Design review of a nanobody against a Photobacterium DUF2799 protein

The nanobody covered a mostly helical surface of a DUF2799 domain-containing protein from Photobacterium, where acidic side chains lay among tyrosines and nonpolar loop residues. All structures were computed, and each mutation's effect was inferred from the predicted interface rather than measured.

Target sequence: MKKWILSVVVGLVLSGCALQPDLAFKSDDEWKEYGYEVALAGMIKDSEQNLKGRDTLQSLQSASYQAYSDGYELGRKEYCSQNAVMLGVKNEPYRGICDKLDWTFRQDYINGRTSRAGRGF

Starting nanobody: EVQLLESGGGEVQPGGSLRLSCAASGFTLGYRSISWYRQAPGKQREWVSHISMFGNTDYAESVKGRFTISRDNAKNTLYLQMSSLRAEDTAVYYCARESNLSGGLIDVWGQGTLVTVKP

Modelled complex:
């Protein structure tokens, strides 16, 4: 009984601190899909070392990282095709992933964040 | 915005066929793993079929050989071709987008389309 209660308390604390899910991919397809997901959510591209640290199956190889990177670039292209002004109007975070592809994206985002239309009259 | 919209449900007799469609918007469907689920009245929602980014398919044992999942990437649409329908296939059918950011959980559900197999 006492050991069970302590395990529950420790588990809750660890769950609260573990914000990134572990990765358990078996194929390059899964790595590519993950890269697409990460970019479409507006998140910064992971380094190969960061992915290795989260890879519970230890399946990541150079080809797997290339698949991740290819998927990420597809998602970045799609993410950067959205209306950046509207992203700013909605007050969603912009992490800069379009800056090298479309340098006007950040300007449009800032315009959306500061426009009178974006203030929700 | 990300949406999944099912259509094609209706009433059929046993042994009949239906084709369900799931139109995706706000993302490229061909770059994601997408599934069909169904929920019969009074039962838990259950997995039916899956298609991966590379087109690999898998099916629940209860529908294997009768249902075919496919997609048309040019139309950004997922399909479920249902044949040899049985009374136990009566359910609301949902398409669902799988998410690795959510630890493999579903991050987008469609509204569902009702399939009724009547004697």
């Amino acid at each position: 009984m006492k050991k069970w209660i302590l395990s529950v308390v420790v588990g809750l604390v660890l769950s609260g601190c573990a914000l990134q899910p572990d990765l358990a991919f078996k194929s390059d397809d899964e790595w590519k899909e993950y890269g697409y997901e990460v970019a479409l959510a507006g998140m910064i591209k992971d380094s190969e070392q960061n992915l290795k640290g989260r890879d519970t199956l230890q399946s990541l190889q150079s080809a797997s990282y290339q698949a991740y990177s290819d998927g990420y670039e597809l998602g970045r292209k799609e993410y950067c095709s959205q209306n950046a002004v509207m992203l700013g109007v909605k007050n969603e975070p912009y992490r800069g992933i379009c800056d090298k592809l479309d340098w006007t994206f950040r300007q449009d985002y800032i315009n959306g964040r500061t426009s009178r239309a974006g203030r929700g009259f | 915005e990300v949406q999944l919209l099912e259509s094609g449900g209706g009433e059929v007799q046993p042994g009949g066929s239906l084709r369900l469609s799931c139109a995706a918007s706000g993302f490229t469907l061909g770059y994601r793993s997408i599934s069909w689920y169904r929920q019969a009245p009074g039962k838990q929602r259950e997995w039916v079929s899956h298609i991966s980014m590379f087109g690999n398919t898998d099916y629940a044992e209860s529908v294997k050989g009768r249902f075919t999942i496919s997609r048309d990437n040019a139309k950004n649409t997922l399909y479920l071709q249902m044949s040899s329908l049985r009374a136990e296939d009566t359910a609301v059918y949902y398409c669902a987008r799988e998410s690795n950011l959510s630890g493999g959980l579903i991050d987008v559900w469609g509204q569902g389309t009702l399939v009724t197999v009547k004697p």

Numbering ran sequentially along each chain, not by an antibody scheme. Each design was built from the baseline, the best design up to that point.

T28Y, in CDR1, was predicted to weaken binding greatly. The threonine had hydrogen-bonded to target E78 and, through backbone bonds, to target Y36 and E78. Tyrosine may have disrupted this arrangement, but the variant had no reliable pose to show it.

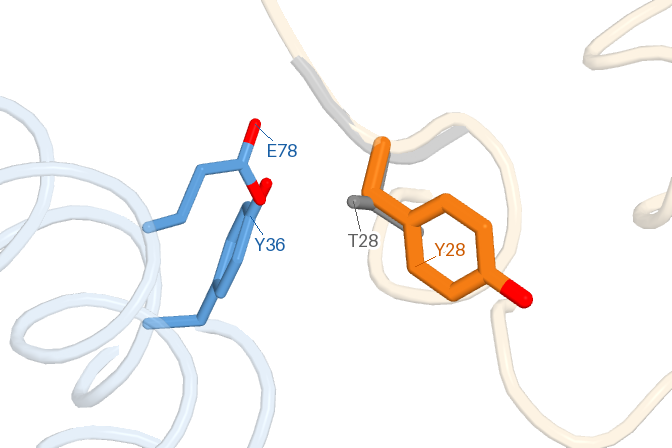
T28Y laid onto the earlier pose, with the old side chain gray, the new one orange, and target Y36 and E78 blue. Dashes in these pictures mark polar contacts in a single prediction; the text counts only contacts that most of the models share.

The L101I variant, in CDR3, was built from the unchanged baseline and was the weaker predicted binder. Leucine had rested against target Y34, E37 and M43, with a backbone hydrogen bond to E37. Isoleucine branches nearer the backbone and perhaps fitted less well, though its placement was uncertain.

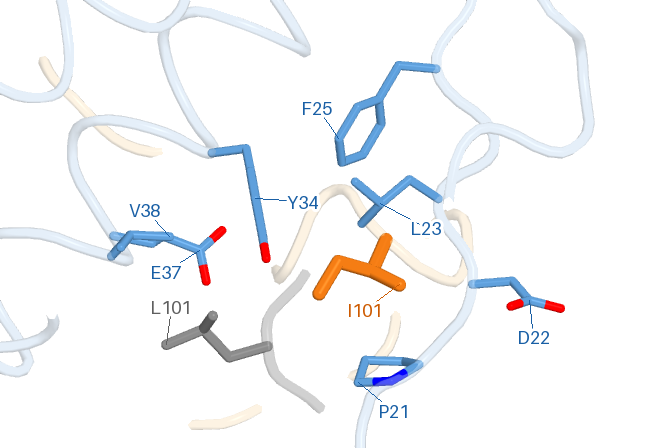
L101I laid onto the earlier pose, near target F25, Y34, E37 and V38.

Note on N100L, also in CDR3: predicted binding went up. Asparagine had touched target F25, Y34 and E37. In a shifted pose, leucine lay against target F25, E30, E33 and Y34, giving up the side-chain hydrogen bond to E37 but keeping the backbone one. A nonpolar group probably suited the aromatic rings better. This design became the baseline.

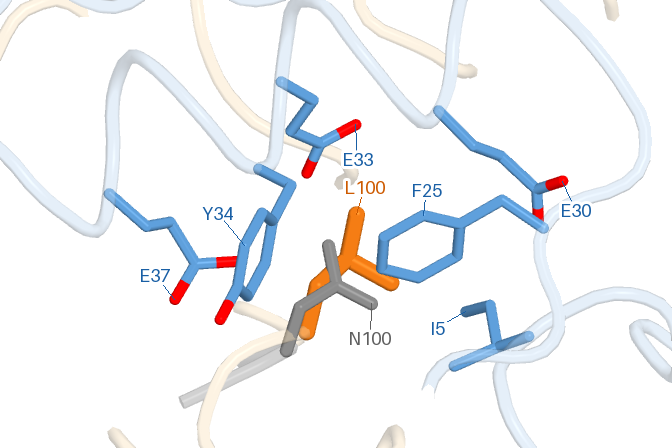
N100L among target F25, E30, E33, Y34 and E37.

L100R weakened predicted binding. Arginine kept leucine's contacts and added salt bridges to target E30 and E33, while binder L101 lost target M43. The bridges may not have repaid the cost of partly burying a charge.

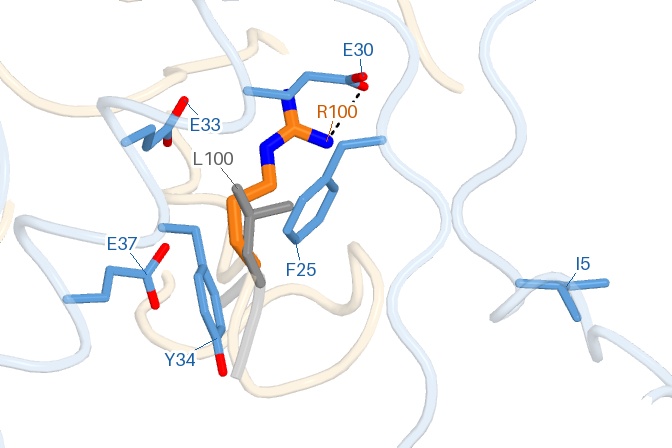
L100R among target F25, E30, E33, Y34 and E37.

The variant combining F27H in CDR1 with G103M in CDR3 was a far weaker predicted binder than the baseline. Binder F27 had only grazed target E78, and G103 had made no lasting contact. The variant could not be placed with confidence, and the contacts explained neither the loss nor which mutation caused it.

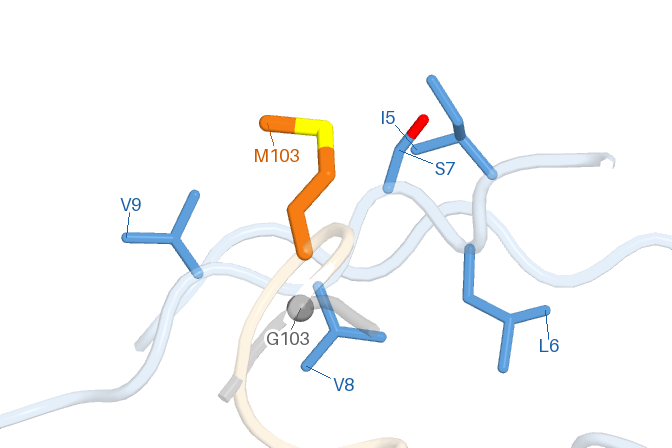
G103M near target I5, L6, S7, V8 and V9.

Note on S33G with L100I: predicted binding fell sharply, leaving no dependable pose. Binder S33, in CDR1, had held target E33 through side-chain and backbone hydrogen bonds. Glycine removed its hydroxyl, while isoleucine reshaped the group facing target F25 and Y34. Either could have been responsible.

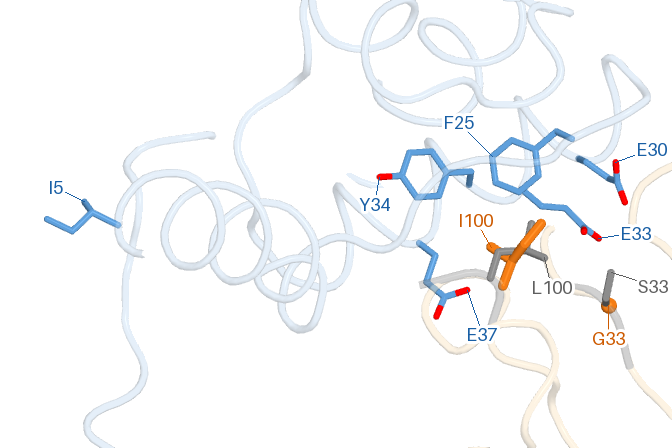
S33G and L100I with target F25, E30, E33, Y34 and E37.

Y31L, in CDR1, weakened modelled binding. Tyrosine had reached both target Y36 and L74, whereas leucine, in a shifted pose, met only Y36. A ring appeared better able to span this patch.

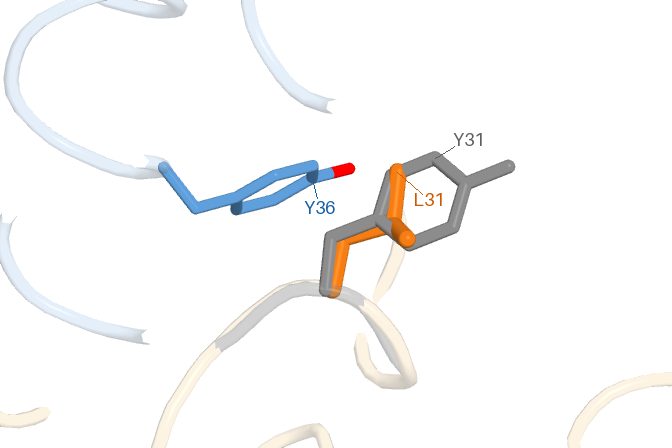
Y31L beside target Y36, with the old binder laid onto the new pose.

The variant pairing Y31L with S99R was built from the same baseline and was much the weaker predicted binder. Binder S99, in CDR3, had hydrogen-bonded to target E37. Since Y31L alone had cost less, arginine probably added to the loss, perhaps through its bulk, but no trustworthy pose emerged.

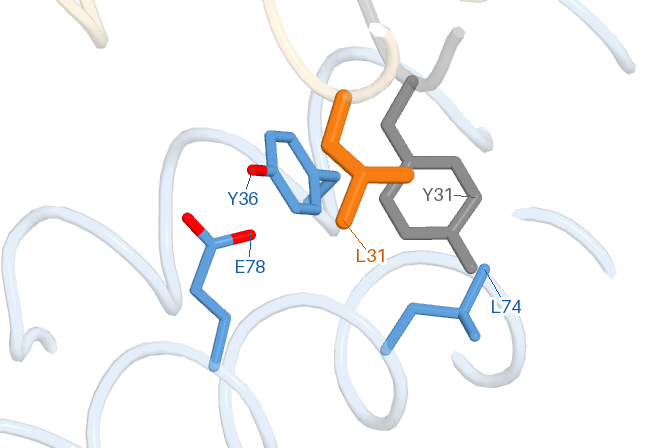
Y31L with target Y36, L74 and E78.

Note on Y31H with F54N: computed binding rose. Histidine kept the ring contacts with target Y36 and L74 and added hydrogen bonds to Y36 and E78. In CDR2, phenylalanine had merely leaned on target D29 and K32, whereas asparagine hydrogen-bonded to both, plausibly a better match for charged neighbours. Binder M53 also gained contact with target Y36. Neither mutation could be credited alone, and both entered the baseline.

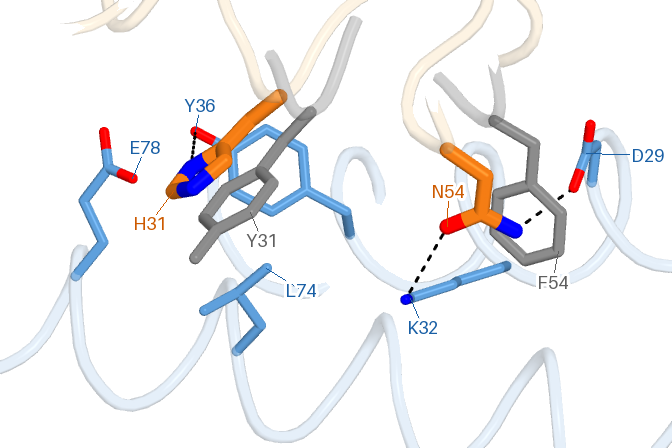
Y31H and F54N with target D29, K32, Y36, L74 and E78.

L100Y had essentially no effect on predicted binding, so leucine stayed. Tyrosine lost a contact that leucine now made with target W4 but kept F25, E30, E33, Y34 and the backbone bond to E37. The site seemed to have room for an uncharged ring.

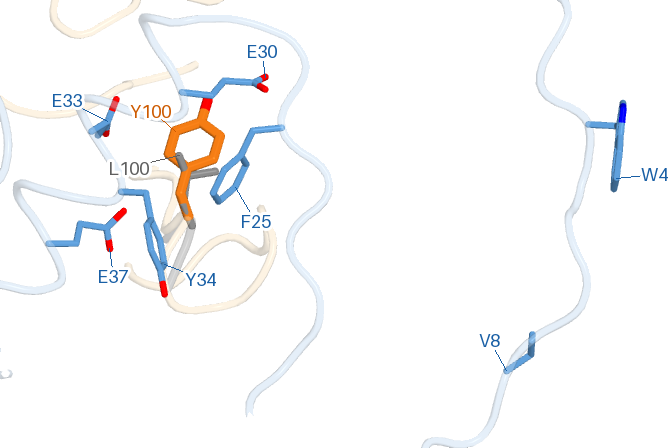
L100Y among target W4, F25, E30, E33, Y34 and E37.

The L101W variant was predicted to bind more weakly than the baseline. Tryptophan extended leucine's contacts with target Y34 and E37 to V38 and M43 and added a backbone bond to E37. However, binder R32 lost its salt bridge to target E33, suggesting that the large ring was accommodated at a cost elsewhere.

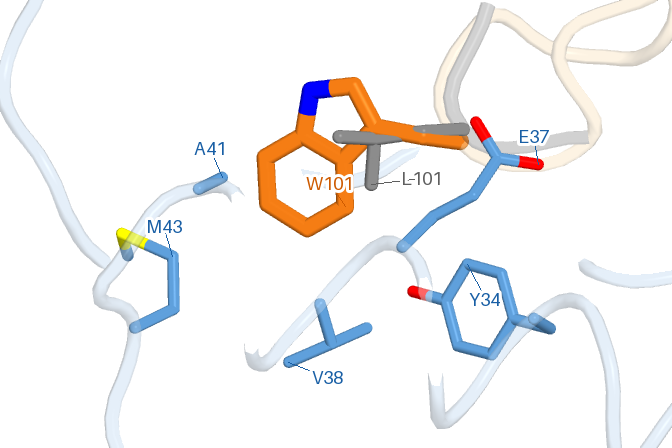
L101W with target Y34, E37, V38, A41 and M43.

Note on E98R, in CDR3: predicted binding went up. Glutamate had touched target W4, while arginine formed a salt bridge with target E33. Reversing the charge beside an acidic helix probably outweighed the loss of binder M53's contact with target Y36. The mutation joined the baseline.

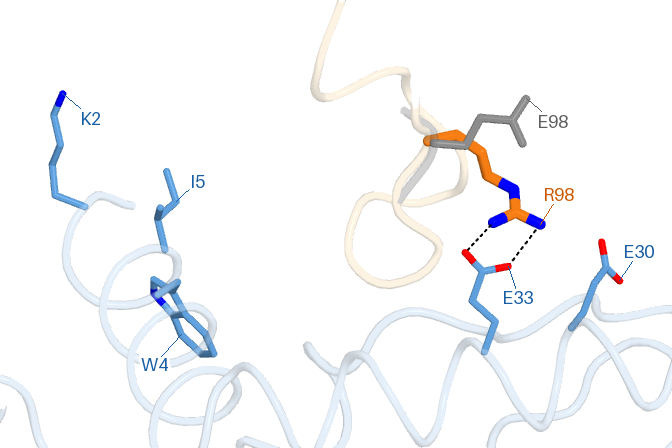
E98R near target W4, E30 and E33.

S52G, in CDR2, left modelled binding about the same and was not kept. Serine's hydrogen bond to target D29 disappeared and the pose shifted, breaking the bonds from binder N54 to target K32 and from binder N56 to target D29. New backbone bonds from binder M53 and N54 to target D29 may have compensated.

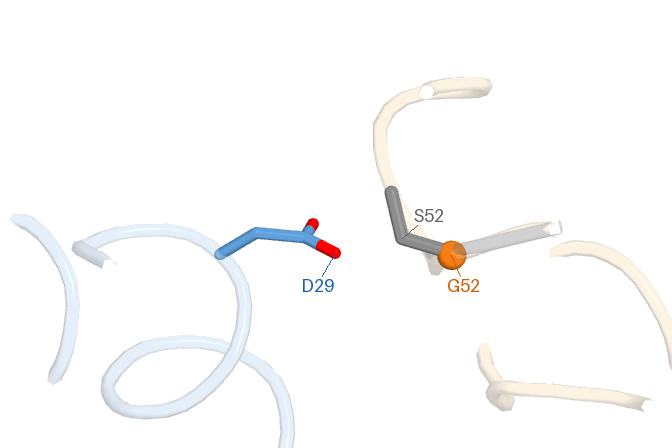
S52G beside target D29, with the old binder laid onto the new pose.

The R98A variant was built from the baseline and was the weaker predicted binder. Alanine lost the salt bridge and only brushed target E33 and E37, although binder M53 regained target Y36. This suggested that arginine contributed something beyond the removal of glutamate.

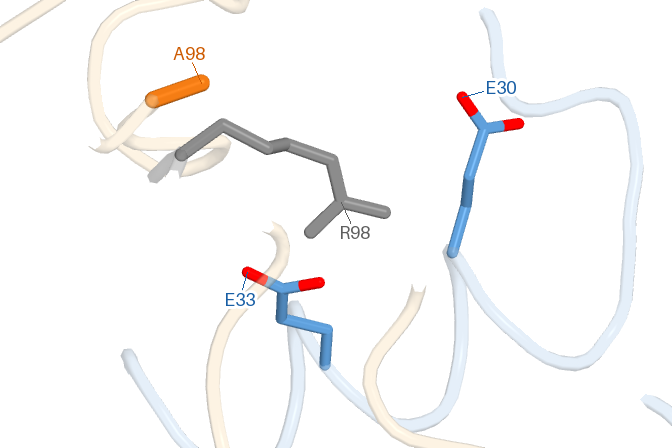
R98A near target E30 and E33.

Note on H31L with L100M: expected binding went down. Leucine touched target Y36 as histidine had, and methionine kept the contacts at position 100, yet binder R98 lost its salt bridge to target E33. That loss may have mattered, but it could not be traced to either mutation.

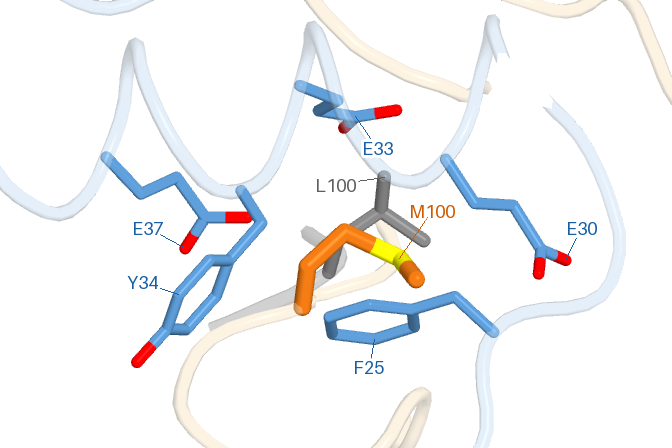
L100M among target F25, E30, E33, Y34 and E37.

N54D made no clear difference to predicted binding, and asparagine was retained. Its hydrogen bonds to target D29 and K32 gave way to a backbone bond with D29 and a salt bridge with K32. Repulsion between the new aspartate and target D29 plausibly cancelled any gain.

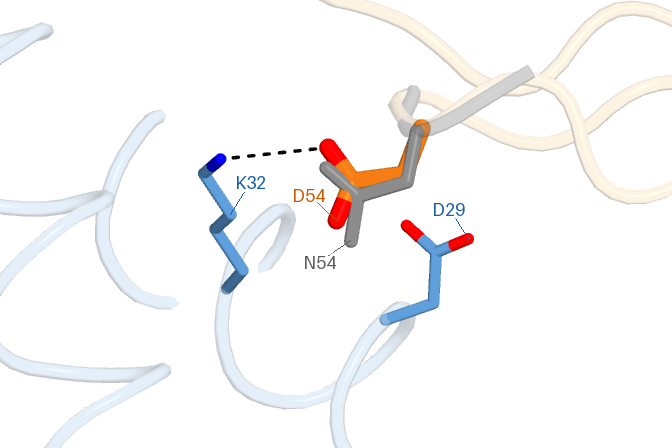
N54D with target D29 and K32.

The T28Y variant was built again, from the current baseline, and was predicted to be neither stronger nor weaker. Tyrosine gave up the hydrogen bond to target E78 and found no steady partner. The mutations adopted since the start may have made that bond dispensable. Threonine stayed.

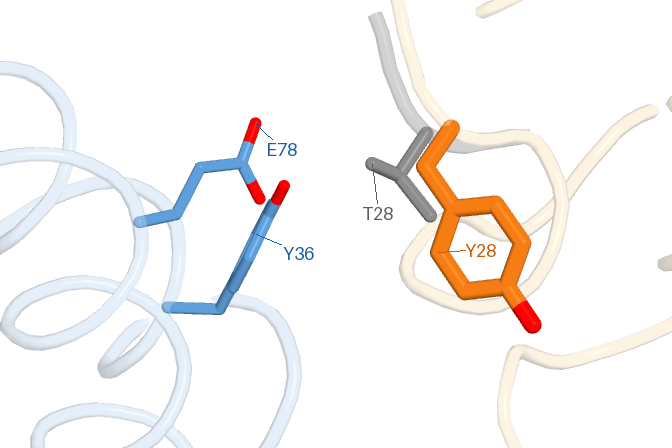
T28Y near target Y36 and E78.

The best design carried Y31H, F54N, E98R and N100L. It had a confidently modelled interface and was predicted to bind far better than the start.

Final nanobody: EVQLLESGGGEVQPGGSLRLSCAASGFTLGHRSISWYRQAPGKQREWVSHISMNGNTDYAESVKGRFTISRDNAKNTLYLQMSSLRAEDTAVYYCARRSLLSGGLIDVWGQGTLVTVKP

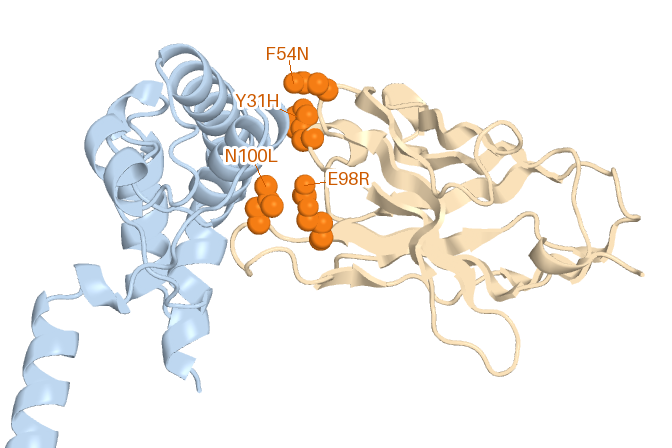
The final complex, with the target pale blue, the binder pale orange and the side chains changed from the start as orange spheres.

Overall, the predictions favored a binder that met the target's acidic helix with hydrogen bonds and well-placed positive charge. Binder R32 paired with target E33 and E37, and binder R98 with target E33, supported by hydrogen bonds from binder S33 and S99. In CDR2, the small polar residues S52, N54 and N56 gathered around target D29, with glycine tolerated at 52 and aspartate at 54.

For packing, the predictions favored leucine or tyrosine at binder position 100 against target F25 and Y34, leucine at 101, and a ring at 31 against target Y36. Threonine was the safer choice at 28, although it mattered less in the improved design. The choices to avoid were arginine at 100, isoleucine or tryptophan at 101, leucine at 31, and glutamate or alanine at 98. S99R and the pairs F27H with G103M and S33G with L100I also warranted caution, though none of those mutations was tested alone.